The target is a large polyvalent protein associated domain-containing protein from Paenibacillaceae, possibly a single domain of it.

Target sequence: MDVGTRLLSEALIKKHHPHLRYVRIHTSGKNAVVIYAWNENLELPEADRLALRRFAAGYLPPYLCCQVKPYSMVREDGVPSEPEVPDSVREAAMNRNLDQRAILTLINGMFTGGEMSFDHYDGGTGTIYFRVRSGGKVTDVERELIRQYLYEVVPIGSYYEVAYS

Starting minibinder, 67 residues: MSEEEVFEKKFREQIDEYDIDEDTKERYFEAIYSLYKFINPDADGDDEDEIENFKEFIKDALKRFLQ

Here is the predicted structure of the unmutated complex.
């Protein structure tokens, strides 16, 4: 599959660039990501930046516009903290065959108070809209967990939103 | 013609004007089609509206490939 999650994409980078000990990918816009990286010395030499940019062009989905920045820019760019997710979410995120159906099955297996479905895609913003039909039975804590889990399983380069009804 | 072949034909109509080797065109198609089918898993190659939607999707994606 040519679409990928943050975890799968970061693992691919670390496999091919093992000297880059700190790697974070974050969606910066429609079909756009920033790759943040540092070596053990907390530096991103220009040669490594260019090599990583070339790697992304060859191994990440080619529809992505990829920027590469030093890992110090994670905070400056307002990149959120990595969510803590169950092993089932992490395993799904690492599955090369992950698709829309599998994401819905995963979420619906974890949250019994409602039923998540795909609603639509907004091509203008690159946003995937999900809907949870629950009649108000999904708590605020569960809503936040759903947001955190979707962050890990939605493809990089896409935004997402969840509407509750 | 298979559904994927229908979408690939439309893709090639839009990208063949660019000086890009065949392996790269194939890679671009696979990625764009994969994202499109992720978003639209029930997309039907016989539906003219669906083909037009794919055409606009390609146009957007190609802006980023071909800068």
């Amino acid at each position: 599959m040519d679409v990928g999650t943050r975890l799968l994409s970061e693992a691919l980078i670390k496999k091919h660039h093992p000297h880059l000990r700190y790697v974070r990918i974050h969606t910066s816009g429609k079909n756009a990501v920033v790759i943040y990286a540092w070596n053990e010395n907390l530096e991103l030499p220009e040669a490594d930046r260019l090599a990583l940019r070339r790697f992304a062009a060859g191994y990440l989905p080619p529809y992505l516009c990829c920027q590469v920045k030093p890992y110090s820019m994670v905070r400056e760019d307002g990149v959120p903290s990595e969510p803590e997710v169950p092993d089932s979410v992490r395993e799904a995120a690492m599955n090369r065959n992950l698709d829309q159906r599998a994401i819905l099955t995963l979420i619906n297996g974890m949250f019994t108070g409602g039923e998540m479905s795909f609603d639509h895609y907004d091509g203008g913003t690159g946003t995937i809209y999900f809907r949870v039909r629950s009649g108000g039975k999904v708590t605020d804590v569960e809503r936040e967990l759903i947001r955190q889990y979707l962050y890990e399983v939605v493809p990089i380069g896409s935004y997402y939103e969840v509407a509750y009804s | 013609m298979s559904e994927e072949e229908v979408f690939e034909k439309k893709f090639r109509e839009q990208i063949d004007e660019y000086d890009i080797d065949e392996d790269t065109k194939e890679r671009y198609f696979e990625a764009i089609y994969s994202l499109y089918k992720f978003i639209n898993p029930d997309a039907d190659g016989d539906d003219e509206d669906e083909i037009e939607n794919f055409k606009e999707f390609i146009k957007d994606a190609l802006k980023r490939f071909l800068q």

The site is formed largely by loops and runs from target P62 and Y63, past Y121, to a helix bearing Q100 and I103. The binder faces it with helices 2 and 3. All structures and binding outcomes described here are computed, and none has been measured.

## Mutant 1

The edits are F38N, I39F and R64Y. On binder helix 2, F38 lies among target D99, Q100, I103, I128 and P155, I39 meets Y121, and both backbones hydrogen-bond to Q100. On helix 3, R64 touches target C65. When these edits are introduced, predicted binding declines sharply, and the starting sequence remains the working design. No reliable complex emerges. Placing a polar amide among nonpolar neighbours is one possible cause.

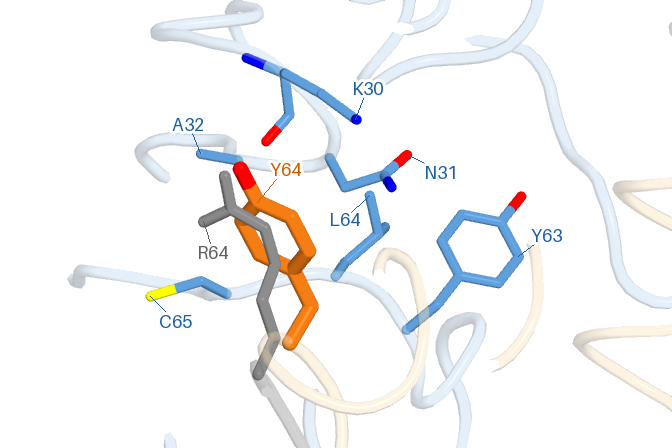
R64Y overlaid on the earlier pose near target N31, Y63 and C65, with the old side chain gray, the new one orange and target residues blue. Dashes in these pictures mark polar contacts in a single prediction; a bond that most other predictions lack is treated as absent in the text.

## Mutant 2

This mutant combines R27Y, A31R and F38S. Binder R27 hydrogen-bonds to the target backbone at A57, G58 and L60, A31 sits against P62 and Y63, and F38 occupies the patch around I103. With these edits in place, modelled binding is much weaker. The binder cannot be placed with confidence, perhaps owing to crowding at 31 or the missing ring at 38.

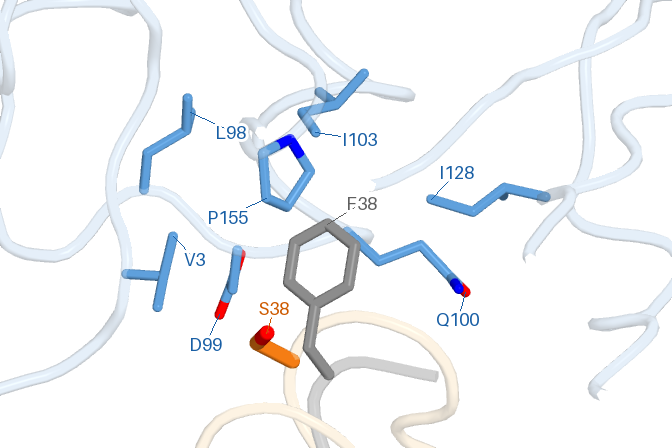
F38S near target Q100, I103 and P155.

## Mutant 3

L35I alters a leucine touching target V3 and Y63, and F38H replaces the ring beside target I103. Together they make a far poorer predicted binder, with no dependable pose. All three mutants so far put a more polar residue at 38, which suggests a need for hydrophobic bulk there, although none tests it alone.

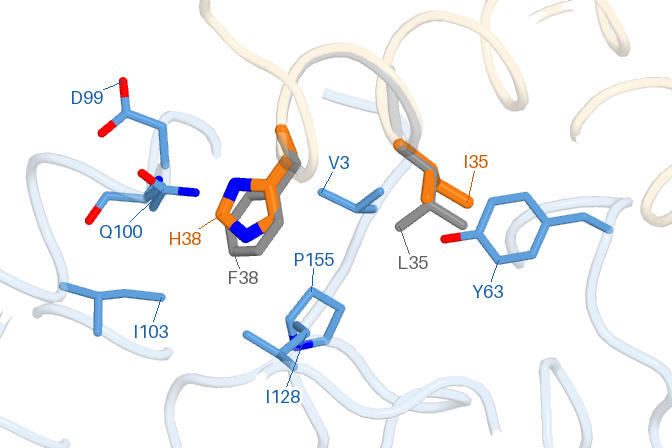
F38H and L35I overlaid on the earlier pose near target V3, Y63 and I103.

## Mutant 4

K25A, I32F and F65Y change peripheral residues, of which only I32 grazes the target, at Y63. The edits seem to leave predicted complex formation essentially unaffected and are not kept. F32 rests against target Y63 without evident benefit, while A25 and Y65 make no lasting contact.

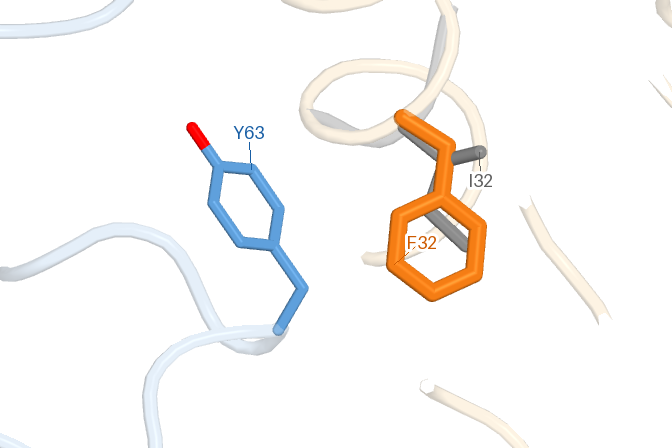
I32F beside target Y63.

## Mutant 5

Y28L replaces a helix 2 tyrosine lying against target P62. This mutant is predicted to bind more tightly and becomes the working design. L28 reaches both P62 and Y63, and binder F57 gains contact with target Y121. The smaller aliphatic side chain probably lets the helices settle more closely onto the site.

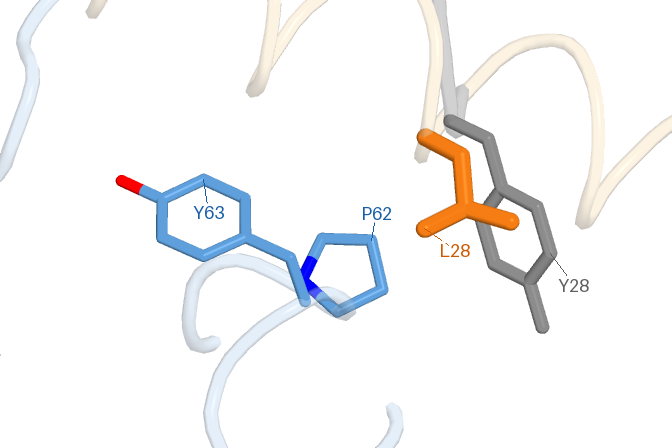
Y28L beside target P62 and Y63.

## Mutant 6

I39A shortens the residue that touches target Y121 and bonds through its backbone to Q100. When it enters the working design, computed binding declines, so isoleucine stays. A39 still meets Y121, but the hydrogen bond disappears and contacts shift elsewhere. The larger side chain may hold the end of helix 2 in position.

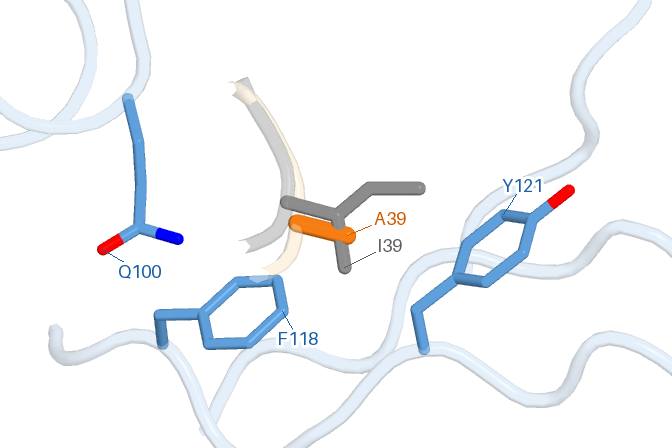
I39A near target Q100, F118 and Y121.

## Mutant 7

The edits are R27A, F38Y and F65W. Binder R27 bonds to the target backbone around G58, F38 contacts the I103 patch and V3, and F65 skims P62. With all three in place, binding is expected to be much weaker. A27 loses the arginine's hydrogen bonds, while Y38 and W65 gain bonds to the target backbone at V153 and P62, respectively. Burying a hydroxyl may be costly, but the contacts do not explain so large a decline.

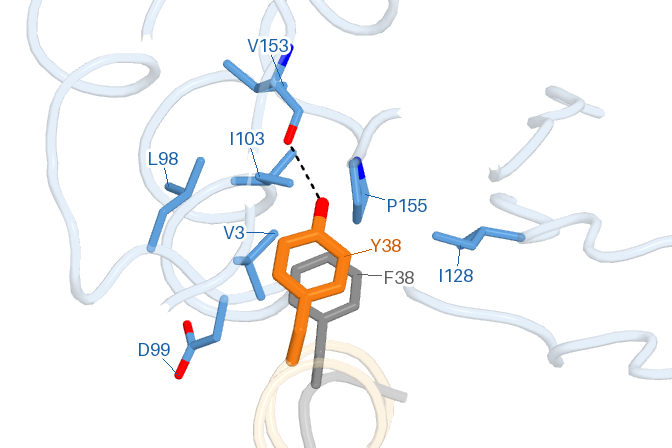
F38Y among target L98, I103, V153 and P155.

## Mutant 8

S34Q and L35F change helix 2 residues touching target M1 and Y63, respectively, and L62V lies off the interface. Relative to the working design, they make a better predicted binder, and all are carried forward. F35 spans target Y63, Y121 and P155, whereas Q34 makes only glancing contacts and V62 no steady ones. The ring plausibly fills space that leucine leaves open, though its contribution is not isolated.

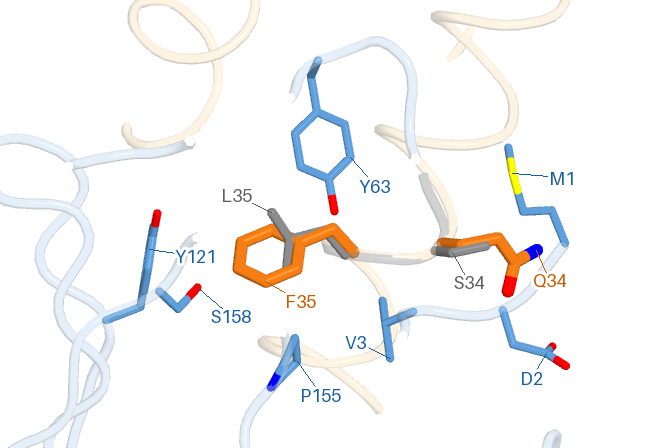
L35F and S34Q near target M1, Y63, Y121 and P155.

## Mutant 9

Here I39A accompanies F57E and A61G. Binder I39 now touches target F118, Y121 and I128, while on helix 3, F57 meets N31 and Y63 and A61 meets Y63. The edits seem to strongly disfavor the modelled complex, and no trustworthy pose results. Loss of nonpolar surface from both helices is a likely reason, and glycine may also loosen helix 3.

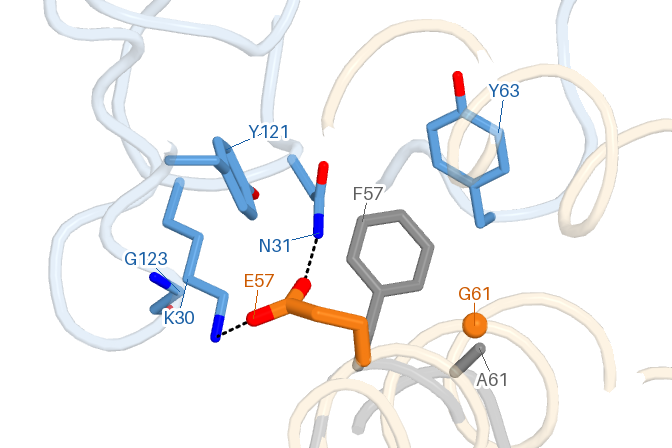
F57E and A61G near target N31, Y63 and Y121.

## Mutant 10

R27K, F38I and R64W alter residues contacting the target around G58, I103 and C65, respectively, with both arginines bonded to its backbone. This mutant is predicted to bind far more loosely. Neither K27 nor W64 keeps those bonds, and I38 misses target V3 and I103. Hydrophobicity at 38 may be insufficient without the reach of a ring.

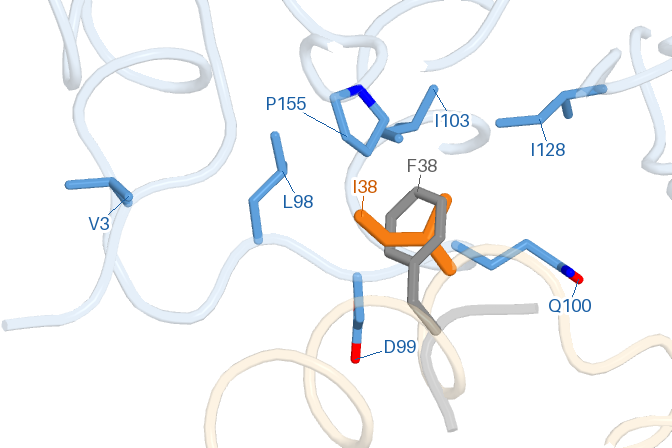
F38I near target V3, D99, I103 and P155.

## Mutant 11

The edits are F35D, D42Q and F54N. Both binder phenylalanines touch target Y121, and the loop residue D42 forms a salt bridge with target R101. When the edits are introduced, predicted binding falls steeply. The pose is uncertain, but a carboxylate probably suits the aromatic surroundings of position 35 poorly, and the other edits remove a ring and a charge.

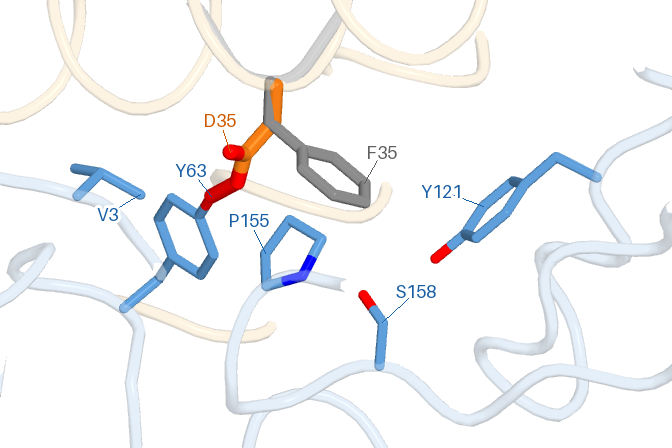
F35D near target Y63, Y121 and P155.

## Mutant 12

F57Y and F65Y add hydroxyls to two helix 3 rings, the first against target N31 and Y63 and the second just reaching P62. With both in place, computed binding is stronger, and the pair joins the working design. Y57 lies against target Y121, and Y65 rests fully on P62. Better ring placement may be responsible, although F65Y makes no steady contact in mutant 4, so its role appears to depend on context.

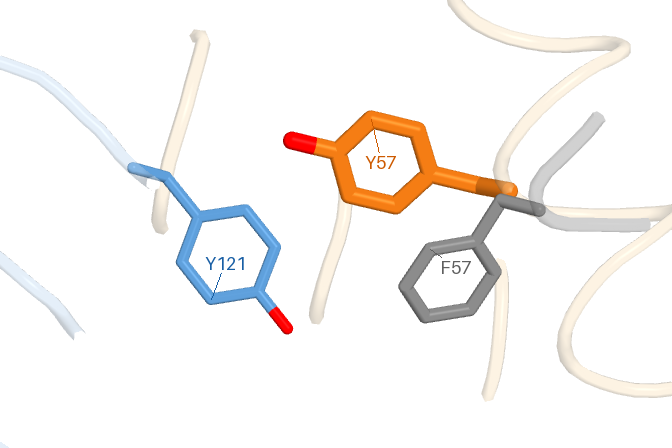
F57Y beside target Y121, with the old binder overlaid on the new pose.

## Mutant 13

This mutant carries Y57E, I58F and A61S. Binder Y57 touches target Y121, I58 has no stable partner on the target, and A61 touches Y63. The combination makes a poorer predicted binder. Yet E57 forms a salt bridge with target K30, F58 meets N31 and Y63, and S61 bonds to the Y63 backbone. These gains may not repay the loss of the ring at 57.

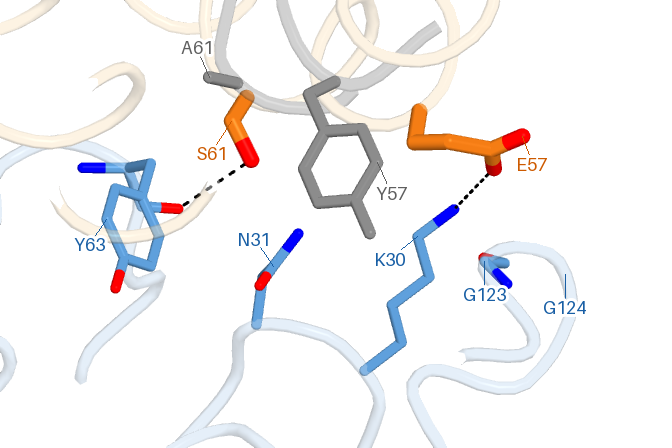
Y57E and A61S near target K30, Y63 and G123, with the old binder overlaid on the new pose.

## Mutant 14

Y57E and I58F recur with A61 retained, replacing the ring against target Y121 and its noncontacting neighbour. The pair seems to disfavor the predicted complex. E57 lies against target Y121 and G123, F58 meets Y63, and binder D60 loses its salt bridge to target K30. Every mutant with glutamate at 57 has fared worse, consistent with an aromatic preference.

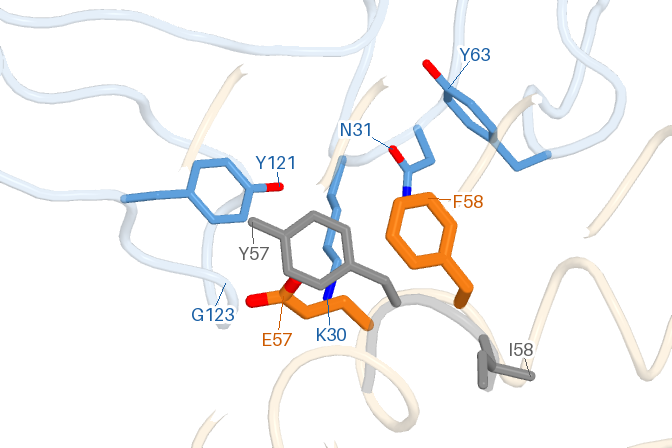
Y57E and I58F near target Y63, Y121 and G123, with the old binder overlaid on the new pose.

## Mutant 15

E50I joins I58F and A61S on helix 3. Of the old residues, only A61 steadily touches the target, at Y63. This mutant is expected to bind more loosely. F58 and S61 make the same contacts as in mutant 13, I50 makes none, and binder I32 leaves target Y63. The contacts offer no clear explanation.

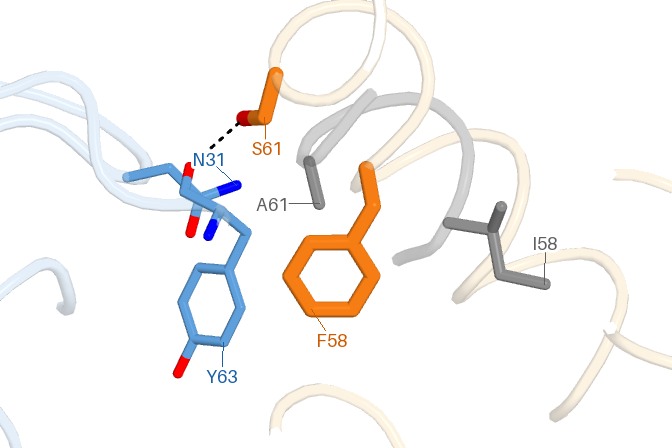
A61S and I58F near target N31 and Y63, with the old binder overlaid on the new pose.

## Mutant 16

I58F and A61S, near target Y63, now accompany R27E, which replaces the arginine bonded to the target backbone at A57, G58 and L60. When these edits are introduced, predicted binding improves, and all three are kept. E27 only brushes target P62, F58 and S61 repeat their contacts, and binder A31, F35 and F38 regain target P62, P155 and V3, respectively. Releasing the arginine may let helix 2 reseat, but the contrast with mutant 15 could also reflect retaining E50.

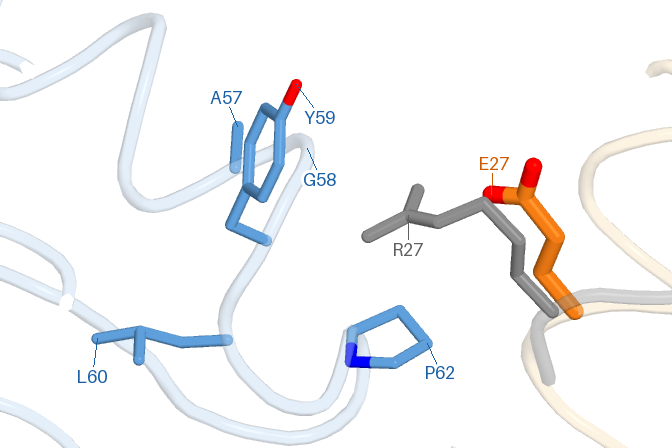
R27E near target A57, G58, L60 and P62.

## The final design

Mutant 16 is the best design overall, with a confidently modelled interface and far stronger predicted binding than the start. It carries R27E, Y28L, S34Q, L35F, F57Y, I58F, A61S, L62V and F65Y.

Final sequence: MSEEEVFEKKFREQIDEYDIDEDTKEELFEAIYQFYKFINPDADGDDEDEIENFKEYFKDSVKRYLQ

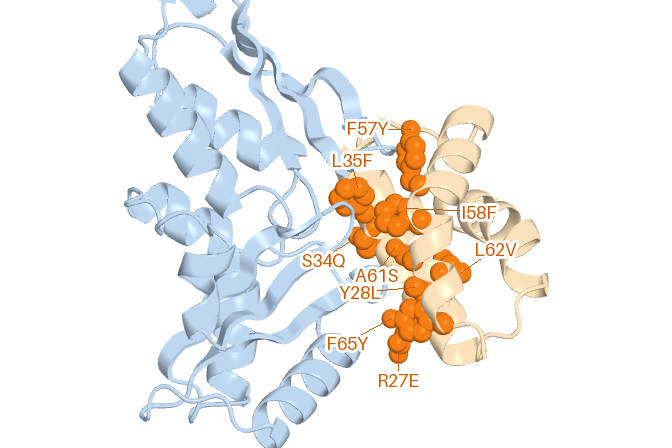
The final complex, with the target pale blue, the binder pale orange and side chains that differ from the start as orange spheres.

The predictions favor a hydrophobic face on binder helix 2: leucine at 28 and alanine at 31 against target P62, phenylalanine at 35 between Y63 and Y121, phenylalanine at 38 against I103 and P155, and isoleucine at 39 against F118, Y121 and I128. Backbone bonds to target Q100 and a salt bridge from binder D42 to R101 border this face.

On helix 3, they favor aromatic residues at 54 and 57 against target Y121 and tyrosine at 65 against P62, with R64 bonding to the target backbone. Binder F58 and S61 fit beside target Y63 but accompany a gain in only one combination, and arginine at 27 is dispensable. Only the preferences at 28 and 39 rest on single edits. With that limit, the predictions argue against replacing F38, shortening I39, or putting acidic side chains at 35 or 57.